# Substitutions in an antibody Fv against DivIVA

The target was the cell division protein DivIVA from Aeromicrobium, possibly a single domain of it.

Target sequence: MTTVPTPLFSMVRWREGYKAEEVDVFLAEVQRALAGRLPDHALAERIRSAVFTPVRLRPGYDMQQVDDHLDELHLLASQGHPRT

Starting Fv, numbered sequentially along each chain: VH: EVQLLESGGGLVQPGGSLRLSCAASGFTVSENVMSWVRQAPGKGLEWVSSIFAGDDATYYADSVKGRFTISRDNSKNTLYLQMNSLRAEDTAVYYCARFDVNDDDPDGDPVVWGQGTTVTVSS VL: QAVLTQPASLSASPGASASLTCTLRSGLKVRYYYFYWYQQKPGSPPQYLLRYLNDSSKQQGSGVPSRFSGSKDASANAGILLISGLQSEDEADYYCMILHDSGEVFGGGTKLTVL

The two are predicted to dock like this:
């Protein structure tokens, strides 16, 4: 499987999370761009440099879960994914 | 100007009850996260309870669950803490605090403290 | 293991700097927490000083001098409150706090003595 599905991120409301709308929009763009199979270093840099608005004391995505997923996508963008 | 004024502290025997009030001005209590934080004599700060804006979800420290109830009266812009089954270890200065939950990071003070009210639980 | 650990006391000379640490429990990552800092003088309520997540997400309290600043030491897994140009009125108790799970979590506080 060469597709990396977007996980269901935990919502947090006490500790700071990422604004979910910003994460959702960005990941939709990344998933569309990853449809290519070759390394895409411009995409890898976009993923590495992504920033999201922190929110506090209201629902947001767990920051670590989002960052871990971005690390996976960064690897795919940097290396490309072979046909399987 | 944001202000918080606690009242209702006093001397009470173990097993007794008190109701603390926190009168707020300069902001709307129901639009903010409101908390109670206490400080025992010579000790540090200990979170007690919070009530969230909007859905009124309430949260309690394990040490007070089942004995304390946080609430608010929006018509009076006032936060309350009902304290039942009081114990000696509940002796403290009780502060109310407001957390600003606006969407943007605001300039100024996202956290504002009241002056405190003293609860003494003594047998 | 406490969620936040602060040294009980710290002494520094007027005009020097004090670096107050607030160490996060092993298994939690300092990167993902706003560290809130409060000052408390005897007989007074705590006063908000600042909060710090990173250089792009931080906020200085109203009227808090710029000689107070926040940072993090990732290798020590700690939030840092730096007070430069120490003055006698900086003598106080300092608390760190994070929003964690379903509550506010305070450190034990550091008594700063300026002598």
């Amino acid at each position: 499987m060469t597709t990396v599905p977007t996980p269901l991120f935990s919502m947090v409301r006490w500790r700071e999370g990422y604004k979910a709308e910003e994460v959702d929009v960005f990941l939709a763009e990344v998933q569309r761009a990853l449809a290519g199979r070759l390394p895409d270093h411009a995409l890898a840099e976009r993923i590495r440099s992504a920033v999201f608005t922190p929110v506090r004391l209201r629902p947001g995505y767990d920051m670590q879960q989002v960052d871990d997923h971005l690390d996976e996508l960064h690897l795919l963008a940097s290396q490309g994914h072979p046909r399987t | 100007e944001v202000q918080l004024l606690e009242s209702g502290g006093g001397l009470v025997q173990p097993g007794g009850s008190l109701r603390l009030s926190c009168a707020a001005s300069g902001f709307t209590v129901s639009e903010n996260v409101m908390s109670w934080v206490r400080q025992a004599p010579g000790k540090g700060l200990e979170w007690v309870s919070s009530i969230f804006a909007g859905d009124d979800a309430t949260y309690y420290a394990d040490s007070v669950k089942g004995r304390f109830t946080i609430s608010r009266d929006n018509s009076k812009n006032t936060l309350y803490l009902q304290m039942n089954s009081l114990r000696a270890e509940d002796t403290a200065v009780y502060y109310c605090a407001r957390f600003d939950v606006n969407d943007d990071d605001p300039d100024g003070d996202p956290v504002v403290w009241g002056q405190g009210t003293t609860v003494t639980v003594s047998s | 293991q406490a969620v936040l650990t602060q040294p009980a006391s710290l002494s520094a000379s007027p005009g020097a700097s004090a670096s107050l640490t607030c160490t996060l429990r092993s298994g939690l990552k300092v990167r993902y927490y706003y560290f809130y800092w409060y000052q408390q003088k005897p007989g007074s309520p705590p006063q908000y000083l600042l909060r710090y997540l990173n250089d792009s997400s931080k906020q200085q309290g109203s009227g808090v001098p710029s000689r107070f600043s926040g940072s993090k030491d990732a290798s020590a897994n700690a939030g840092i409150l730096l007070i430069s140009g120490l003055q006698s009125e900086d003598e106080a108790d300092y608390y760190c706090m994070i929003l964690h799970d379903s509550g506010e979590v305070f450190g034990g506080g550091t008594k700063l003595t300026v002598l």

Every structure here, and every gain, loss or lack of change, was computed rather than measured.

## Heavy-chain D103E and light-chain G103L

Heavy-chain D103 grazed target R58, and light-chain G103 grazed target W14. The mutant ranked worse than the starting design, which remained the incumbent, or best design so far. No reliable pose emerged. Both substitutions added bulk, so crowding was one possible cause.

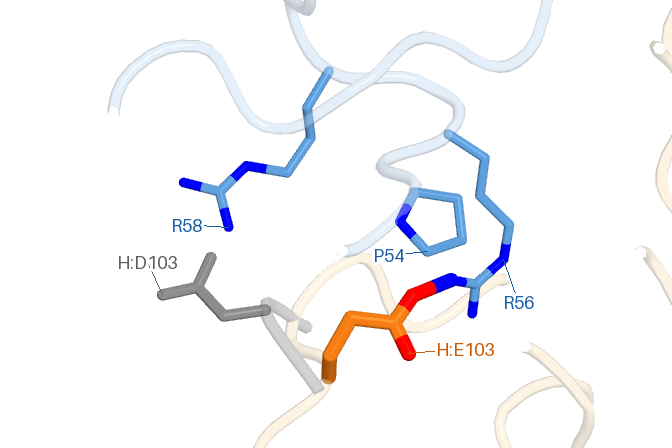
Heavy-chain D103E near target P54, R56 and R58, with the old side chain gray, the new one orange and target residues blue. Here and below, any dashes link polar atoms that lie close in one sampled model; the description keeps to bonds found in a majority of the models.

## Heavy-chain F52Y and Y59V; light-chain Y32R and S102V

Heavy-chain F52 lay against target R13, W14 and L57. Heavy-chain Y59 also met W14, which light-chain S102 only brushed. Light-chain Y32 covered target M63, Q64 and D67, hydrogen-bonding to the last. Predicted affinity was far lower, and the binding mode was unresolved. Removing two contacting aromatic rings may have cost too much packing.

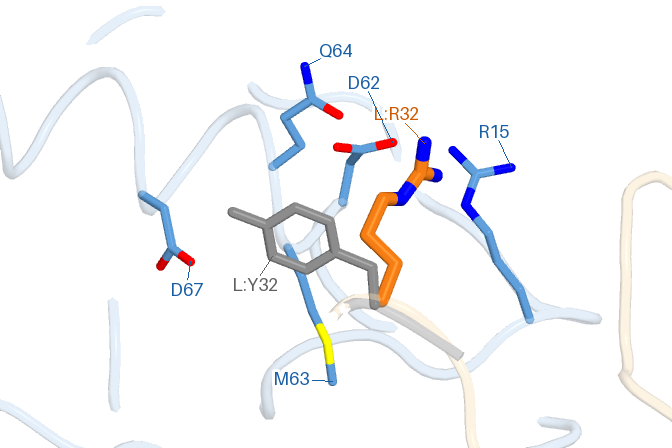
Light-chain Y32R, overlaid on the earlier pose, with target R15, D62, M63, Q64 and D67.

## Heavy-chain Y59E, V101K and D103R; light-chain E104R

Heavy-chain Y59 and light-chain E104 rested on target W14, while heavy-chain V101 met target L57 and heavy-chain D103 skimmed target R58. This mutant was predicted to bind far more weakly. It could not be placed with confidence, but its added positive charge plausibly opposed the arginine-rich target loops.

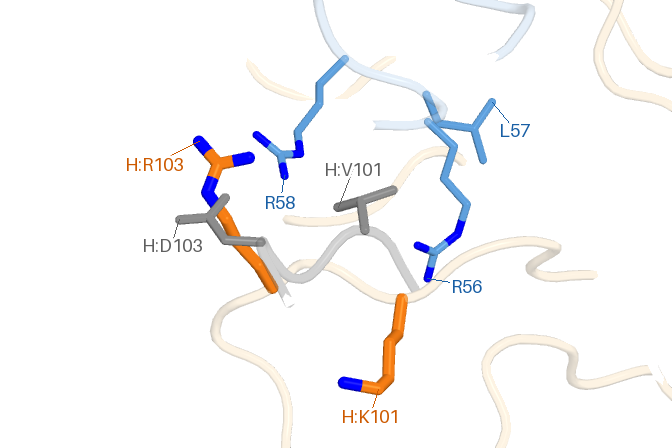
Heavy-chain D103R and V101K, overlaid on the earlier pose, with target R56, L57 and R58.

## Heavy-chain V33W and light-chain G103M

Heavy-chain V33 sat against target L57, and light-chain G103 lay at the edge of target W14. Together, the substitutions were expected to reduce affinity. The geometry was uncertain, though either large side chain might have obstructed a close approach.

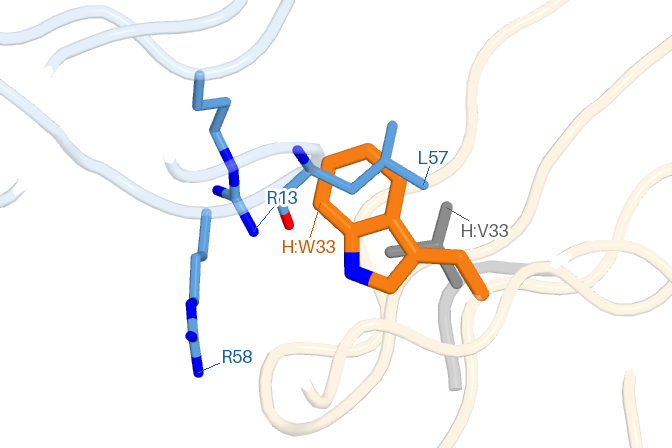
Heavy-chain V33W with target R13, L57 and R58.

## Heavy-chain V101D; light-chain Y34H, D101F and E104A

Heavy-chain V101 contacted target L57. Light-chain Y34 met target E16 and P54, with a backbone hydrogen bond to E16. Light-chain D101 formed a salt bridge with target R15, and light-chain E104 leaned on target W14. Predicted affinity was essentially unchanged, and the incumbent stayed.

The new aspartate paired with target R56, while the histidine touched R56 and hydrogen-bonded to E16. However, the R15 bridge disappeared, as did a backbone hydrogen bond from heavy-chain D100 to R56, and the phenylalanine and alanine scarcely reached W14. Gains and losses apparently cancelled.

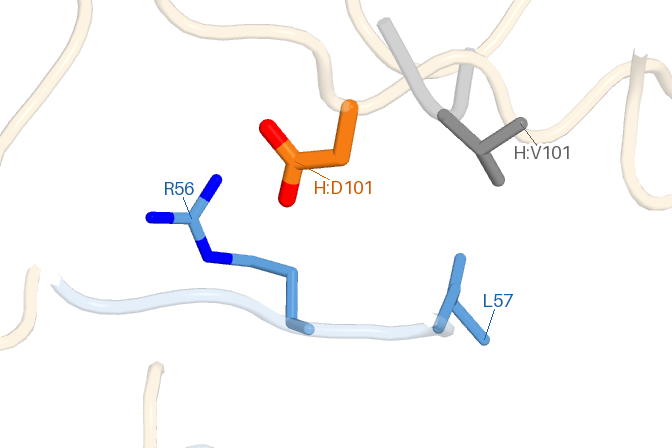
Heavy-chain V101D with target R56 and L57.

## Heavy-chain V33W and D105F

Heavy-chain V33 touched target L57, whereas heavy-chain D105 had no lasting target contact. The mutant ranked worse and gave no dependable pose. A second loss involving V33W suggested limited room there, although the tryptophan was never tested alone.

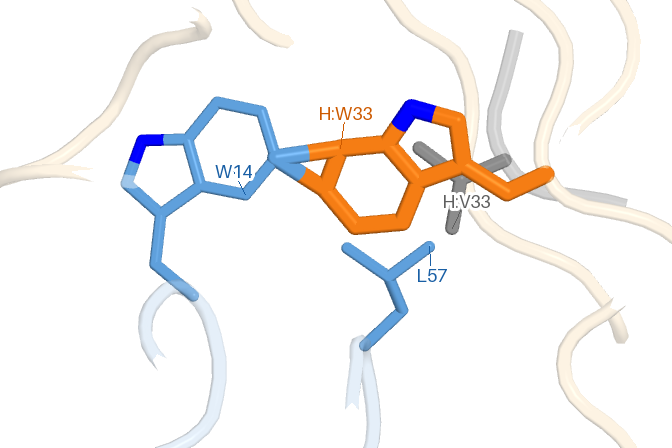
Heavy-chain V33W with target W14 and L57.

## Heavy-chain F52V and light-chain G103M

Heavy-chain F52 spanned target R13, W14 and L57, while light-chain G103 made only glancing contact with W14. Predicted affinity was much lower, with no well-defined complex. Valine probably could not cover the same surface as the ring, and methionine may have added crowding.

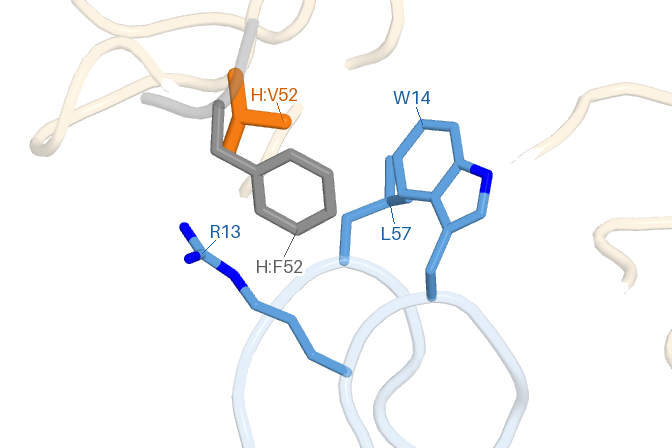
Heavy-chain F52V with target R13, W14 and L57.

## Heavy-chain Y59I; light-chain Y33H, S57Y and S102I

Heavy-chain Y59 lay against target W14, and light-chain Y33 against target R15. Light-chain S57 and S102 just reached target P54 and W14, respectively. The mutant was predicted to bind far more tightly and became the incumbent, carrying all four substitutions forward.

Light-chain Y57 now settled against P54, and heavy-chain I59 kept the W14 contact. Light-chain H33 only brushed target E16, and light-chain I102 made no steady contact. Elsewhere, heavy-chain V33 gained W14, and light-chain Y34 and L99 gained target R56 and R15, respectively. Heavy-chain W47 lost W14, and heavy-chain F52 lost target L57. Aromatic rings stack well on proline, making S57Y a plausible contributor, but its share could not be separated.

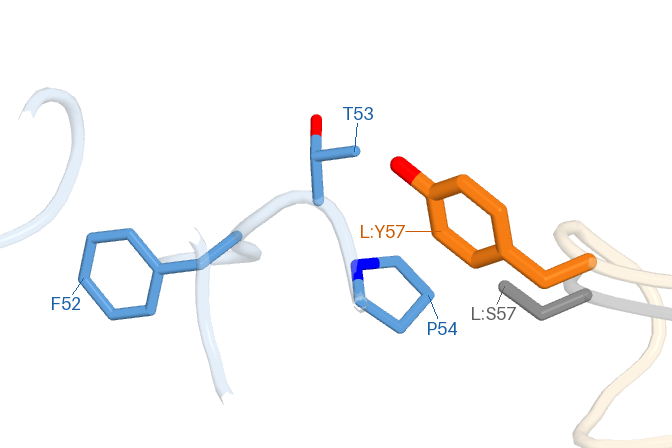
Light-chain S57Y with target F52, T53 and P54.

## Heavy-chain V33L; light-chain Y36F, L99V and D101N

In the new incumbent, heavy-chain V33 met target W14 and L57. Light-chain Y36 hydrogen-bonded to target R56, light-chain L99 contacted target W14, R15, R56 and L57, and light-chain D101 paired with R15. The combination was expected to reduce affinity sharply. No trustworthy pose resulted, but losing a hydroxyl, a negative charge and some hydrophobic reach could have weakened several contacts at once.

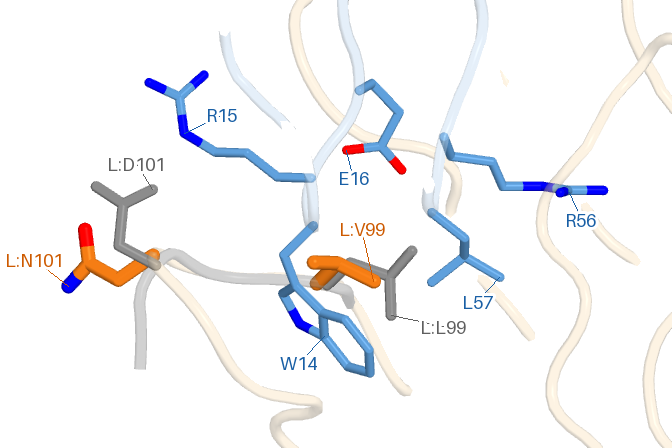
Light-chain L99V and D101N, overlaid on the earlier pose, with target W14, R15, E16, R56 and L57.

## Heavy-chain D55T and D103R; light-chain Y34Q and G103A

Salt bridges joined heavy-chain D55 to target R13, and heavy-chain D103 to target R56 and R58. Light-chain Y34 lay against target E16, P54 and R56, and light-chain G103 made a backbone hydrogen bond to target W14. The mutant ranked far worse, and its placement was uncertain. Removing two acidic partners of target arginines, one by charge reversal, was a likely cost.

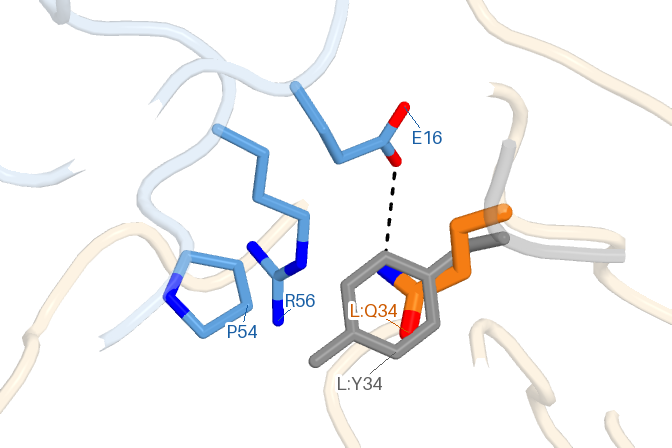
Light-chain Y34Q with target E16, P54 and R56.

## Heavy-chain D103W; light-chain H33R, Y34F and G103Y

Heavy-chain D103 paired with target R56 and R58. Light-chain H33 grazed target E16, light-chain Y34 met target E16, P54 and R56, and light-chain G103 hydrogen-bonded to target W14. Much weaker binding was predicted, without a settled pose. The missing carboxylate and the bulky replacement for glycine were both possible causes.

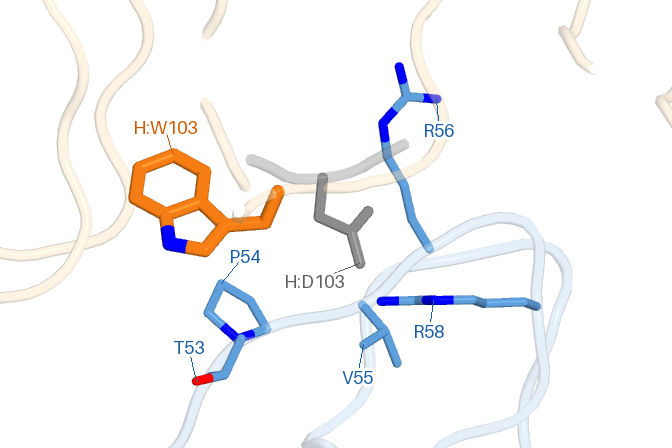
Heavy-chain D103W with target T53, P54, V55, R56 and R58.

## Heavy-chain V33D and light-chain Y34R

Heavy-chain V33 offered a nonpolar surface to target W14 and L57, while light-chain Y34 contacted target E16, P54 and R56. Predicted affinity was far lower than the incumbent's.

The arginine formed a salt bridge with E16, but lost the tyrosine's backbone hydrogen bond and P54 contact and sat near positively charged R56. The aspartate kept only L57, and heavy-chain S50, F52 and V101 lost packing against target W14, R13 and L57, respectively. Repulsion and a charge in nonpolar surroundings may have outweighed the new bridge.

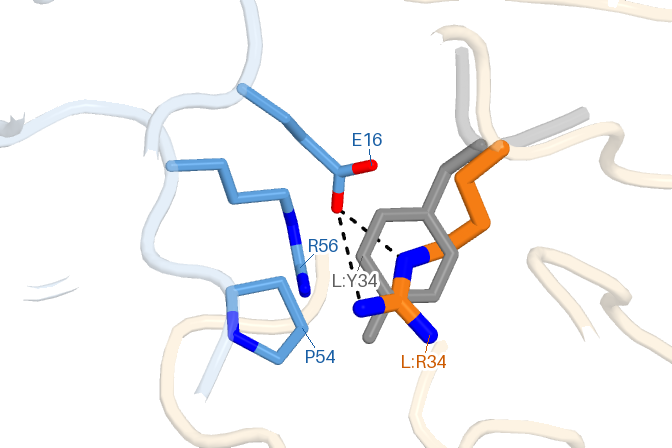
Light-chain Y34R with target E16, P54 and R56.

## Heavy-chain V33I, F52R and V101Q; light-chain G103M

Heavy-chain V33 and V101 both touched target L57, with V33 also reaching target W14. Heavy-chain F52 met target R13 and W14, and light-chain G103 hydrogen-bonded to W14. This mutant was predicted to bind far more weakly.

The pose shifted, with the new arginine close to target R13 and the methionine out of steady contact. Heavy-chain S50 lost W14, heavy-chain F99 lost L57, and heavy-chain D103 lost its bridge to target R56. New bridges from heavy-chain D104 to target K19 and R58 apparently could not offset the repulsion and disturbed packing.

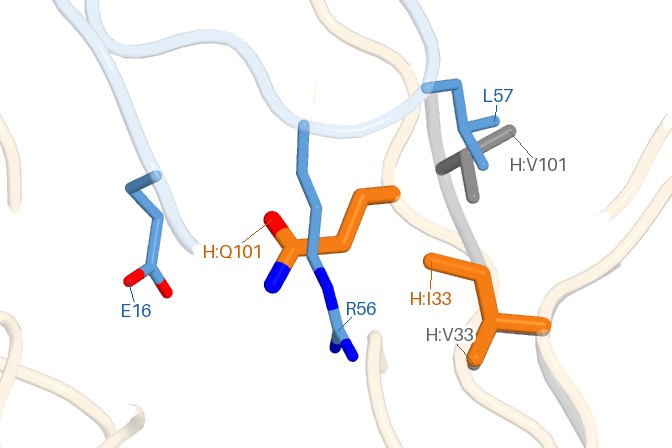
Heavy-chain V101Q and V33I, with the old binder overlaid on the new pose, near target E16, R56 and L57.

## Heavy-chain V33A and light-chain Y36R

Heavy-chain V33 rested on target W14 and L57, and light-chain Y36 hydrogen-bonded to target R56. The pair was expected to enhance affinity, and both substitutions entered the incumbent.

The arginine formed a salt bridge with target E16, despite lying near R56. Heavy-chain D105 replaced D103 as a partner for R56, and heavy-chain D107 hydrogen-bonded to that residue's backbone. The alanine hardly reached L57, which regained heavy-chain F52 but lost heavy-chain V101 and light-chain L99. The reorganized polar network may have explained the gain, though the smaller alanine could have helped it form. Unlike light-chain Y34R, Y36R reached E16 while leaving Y34 in place.

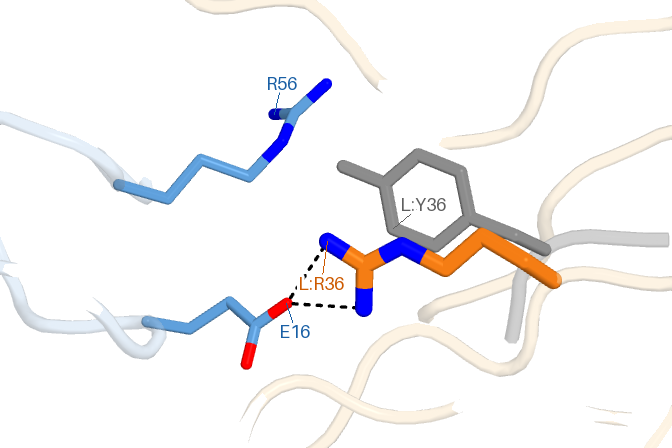
Light-chain Y36R with target E16 and R56.

## Light-chain R36Y and E104A

Light-chain R36 paired with target E16 near target R56, and light-chain E104 lay against target W14. The mutant ranked far worse, so neither substitution was kept.

The tyrosine only skimmed R56, and the alanine W14. The E16 bridge vanished, along with the bonds from heavy-chain D105 and D107 to R56 and the contact of heavy-chain F99 with target L57, although heavy-chain D100 gained a bridge to R56. Because E104A had earlier appeared in a neutral mutant, losing the arginine seemed the likelier cause, but neither substitution was isolated.

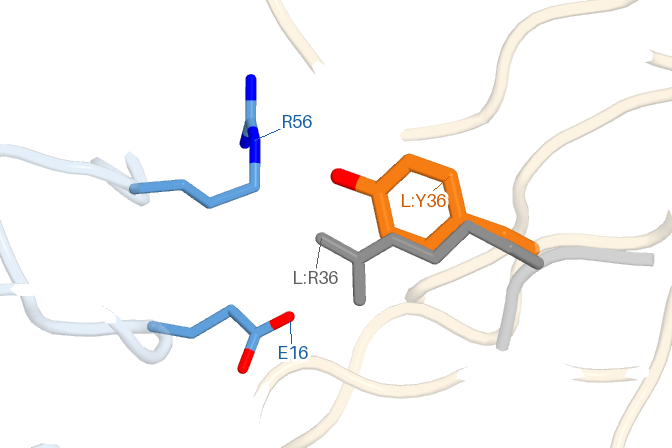
Light-chain R36Y with target E16 and R56.

## The resulting design and what the predictions favored

The overall best design carried heavy-chain V33A and Y59I with light-chain Y33H, Y36R, S57Y and S102I. It ranked far better than the start, and its interface was modelled with confidence.

Final sequence: VH: EVQLLESGGGLVQPGGSLRLSCAASGFTVSENAMSWVRQAPGKGLEWVSSIFAGDDATIYADSVKGRFTISRDNSKNTLYLQMNSLRAEDTAVYYCARFDVNDDDPDGDPVVWGQGTTVTVSS VL: QAVLTQPASLSASPGASASLTCTLRSGLKVRYHYFRWYQQKPGSPPQYLLRYLNDSYKQQGSGVPSRFSGSKDASANAGILLISGLQSEDEADYYCMILHDIGEVFGGGTKLTVL

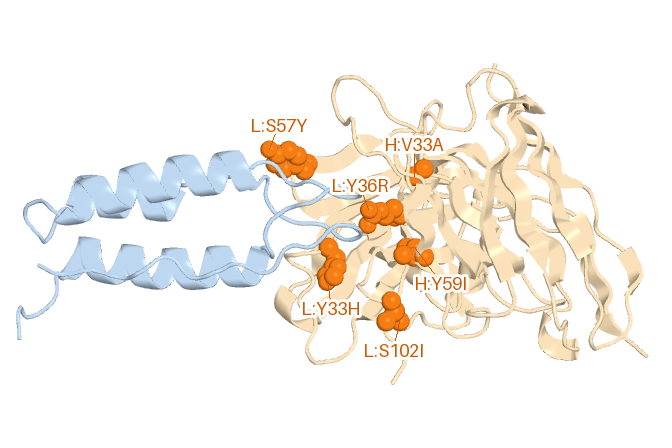
The whole final complex, with the target pale blue, the binder pale orange and side chains that differ from the start as orange spheres.

The predictions favored largely nonpolar packing around target W14 and L57. Heavy-chain F52 and F99 covered both, while heavy-chain S50 and I59 and light-chain L99 and E104 also lined W14. Light-chain tyrosines suited the other patches: Y57 at target P54, Y34 at target E16 and R56, and Y32 at the target helix bearing M63, Q64 and D67.

They also favored complementary charges. Aspartates met the target's arginines, with heavy-chain D55 at R13, light-chain D101 at R15, heavy-chain D105 and D109 at R56, and heavy-chain D107 at R58. Light-chain R31 and R36 paired with target D67 and E16, respectively.

Since substitutions always came in groups, the cautions were tentative. The predictions disfavored added bulk or charge at heavy-chain position 33, replacing heavy-chain F52 or light-chain G103, and stripping acidic residues from beside the target's arginines without supplying others.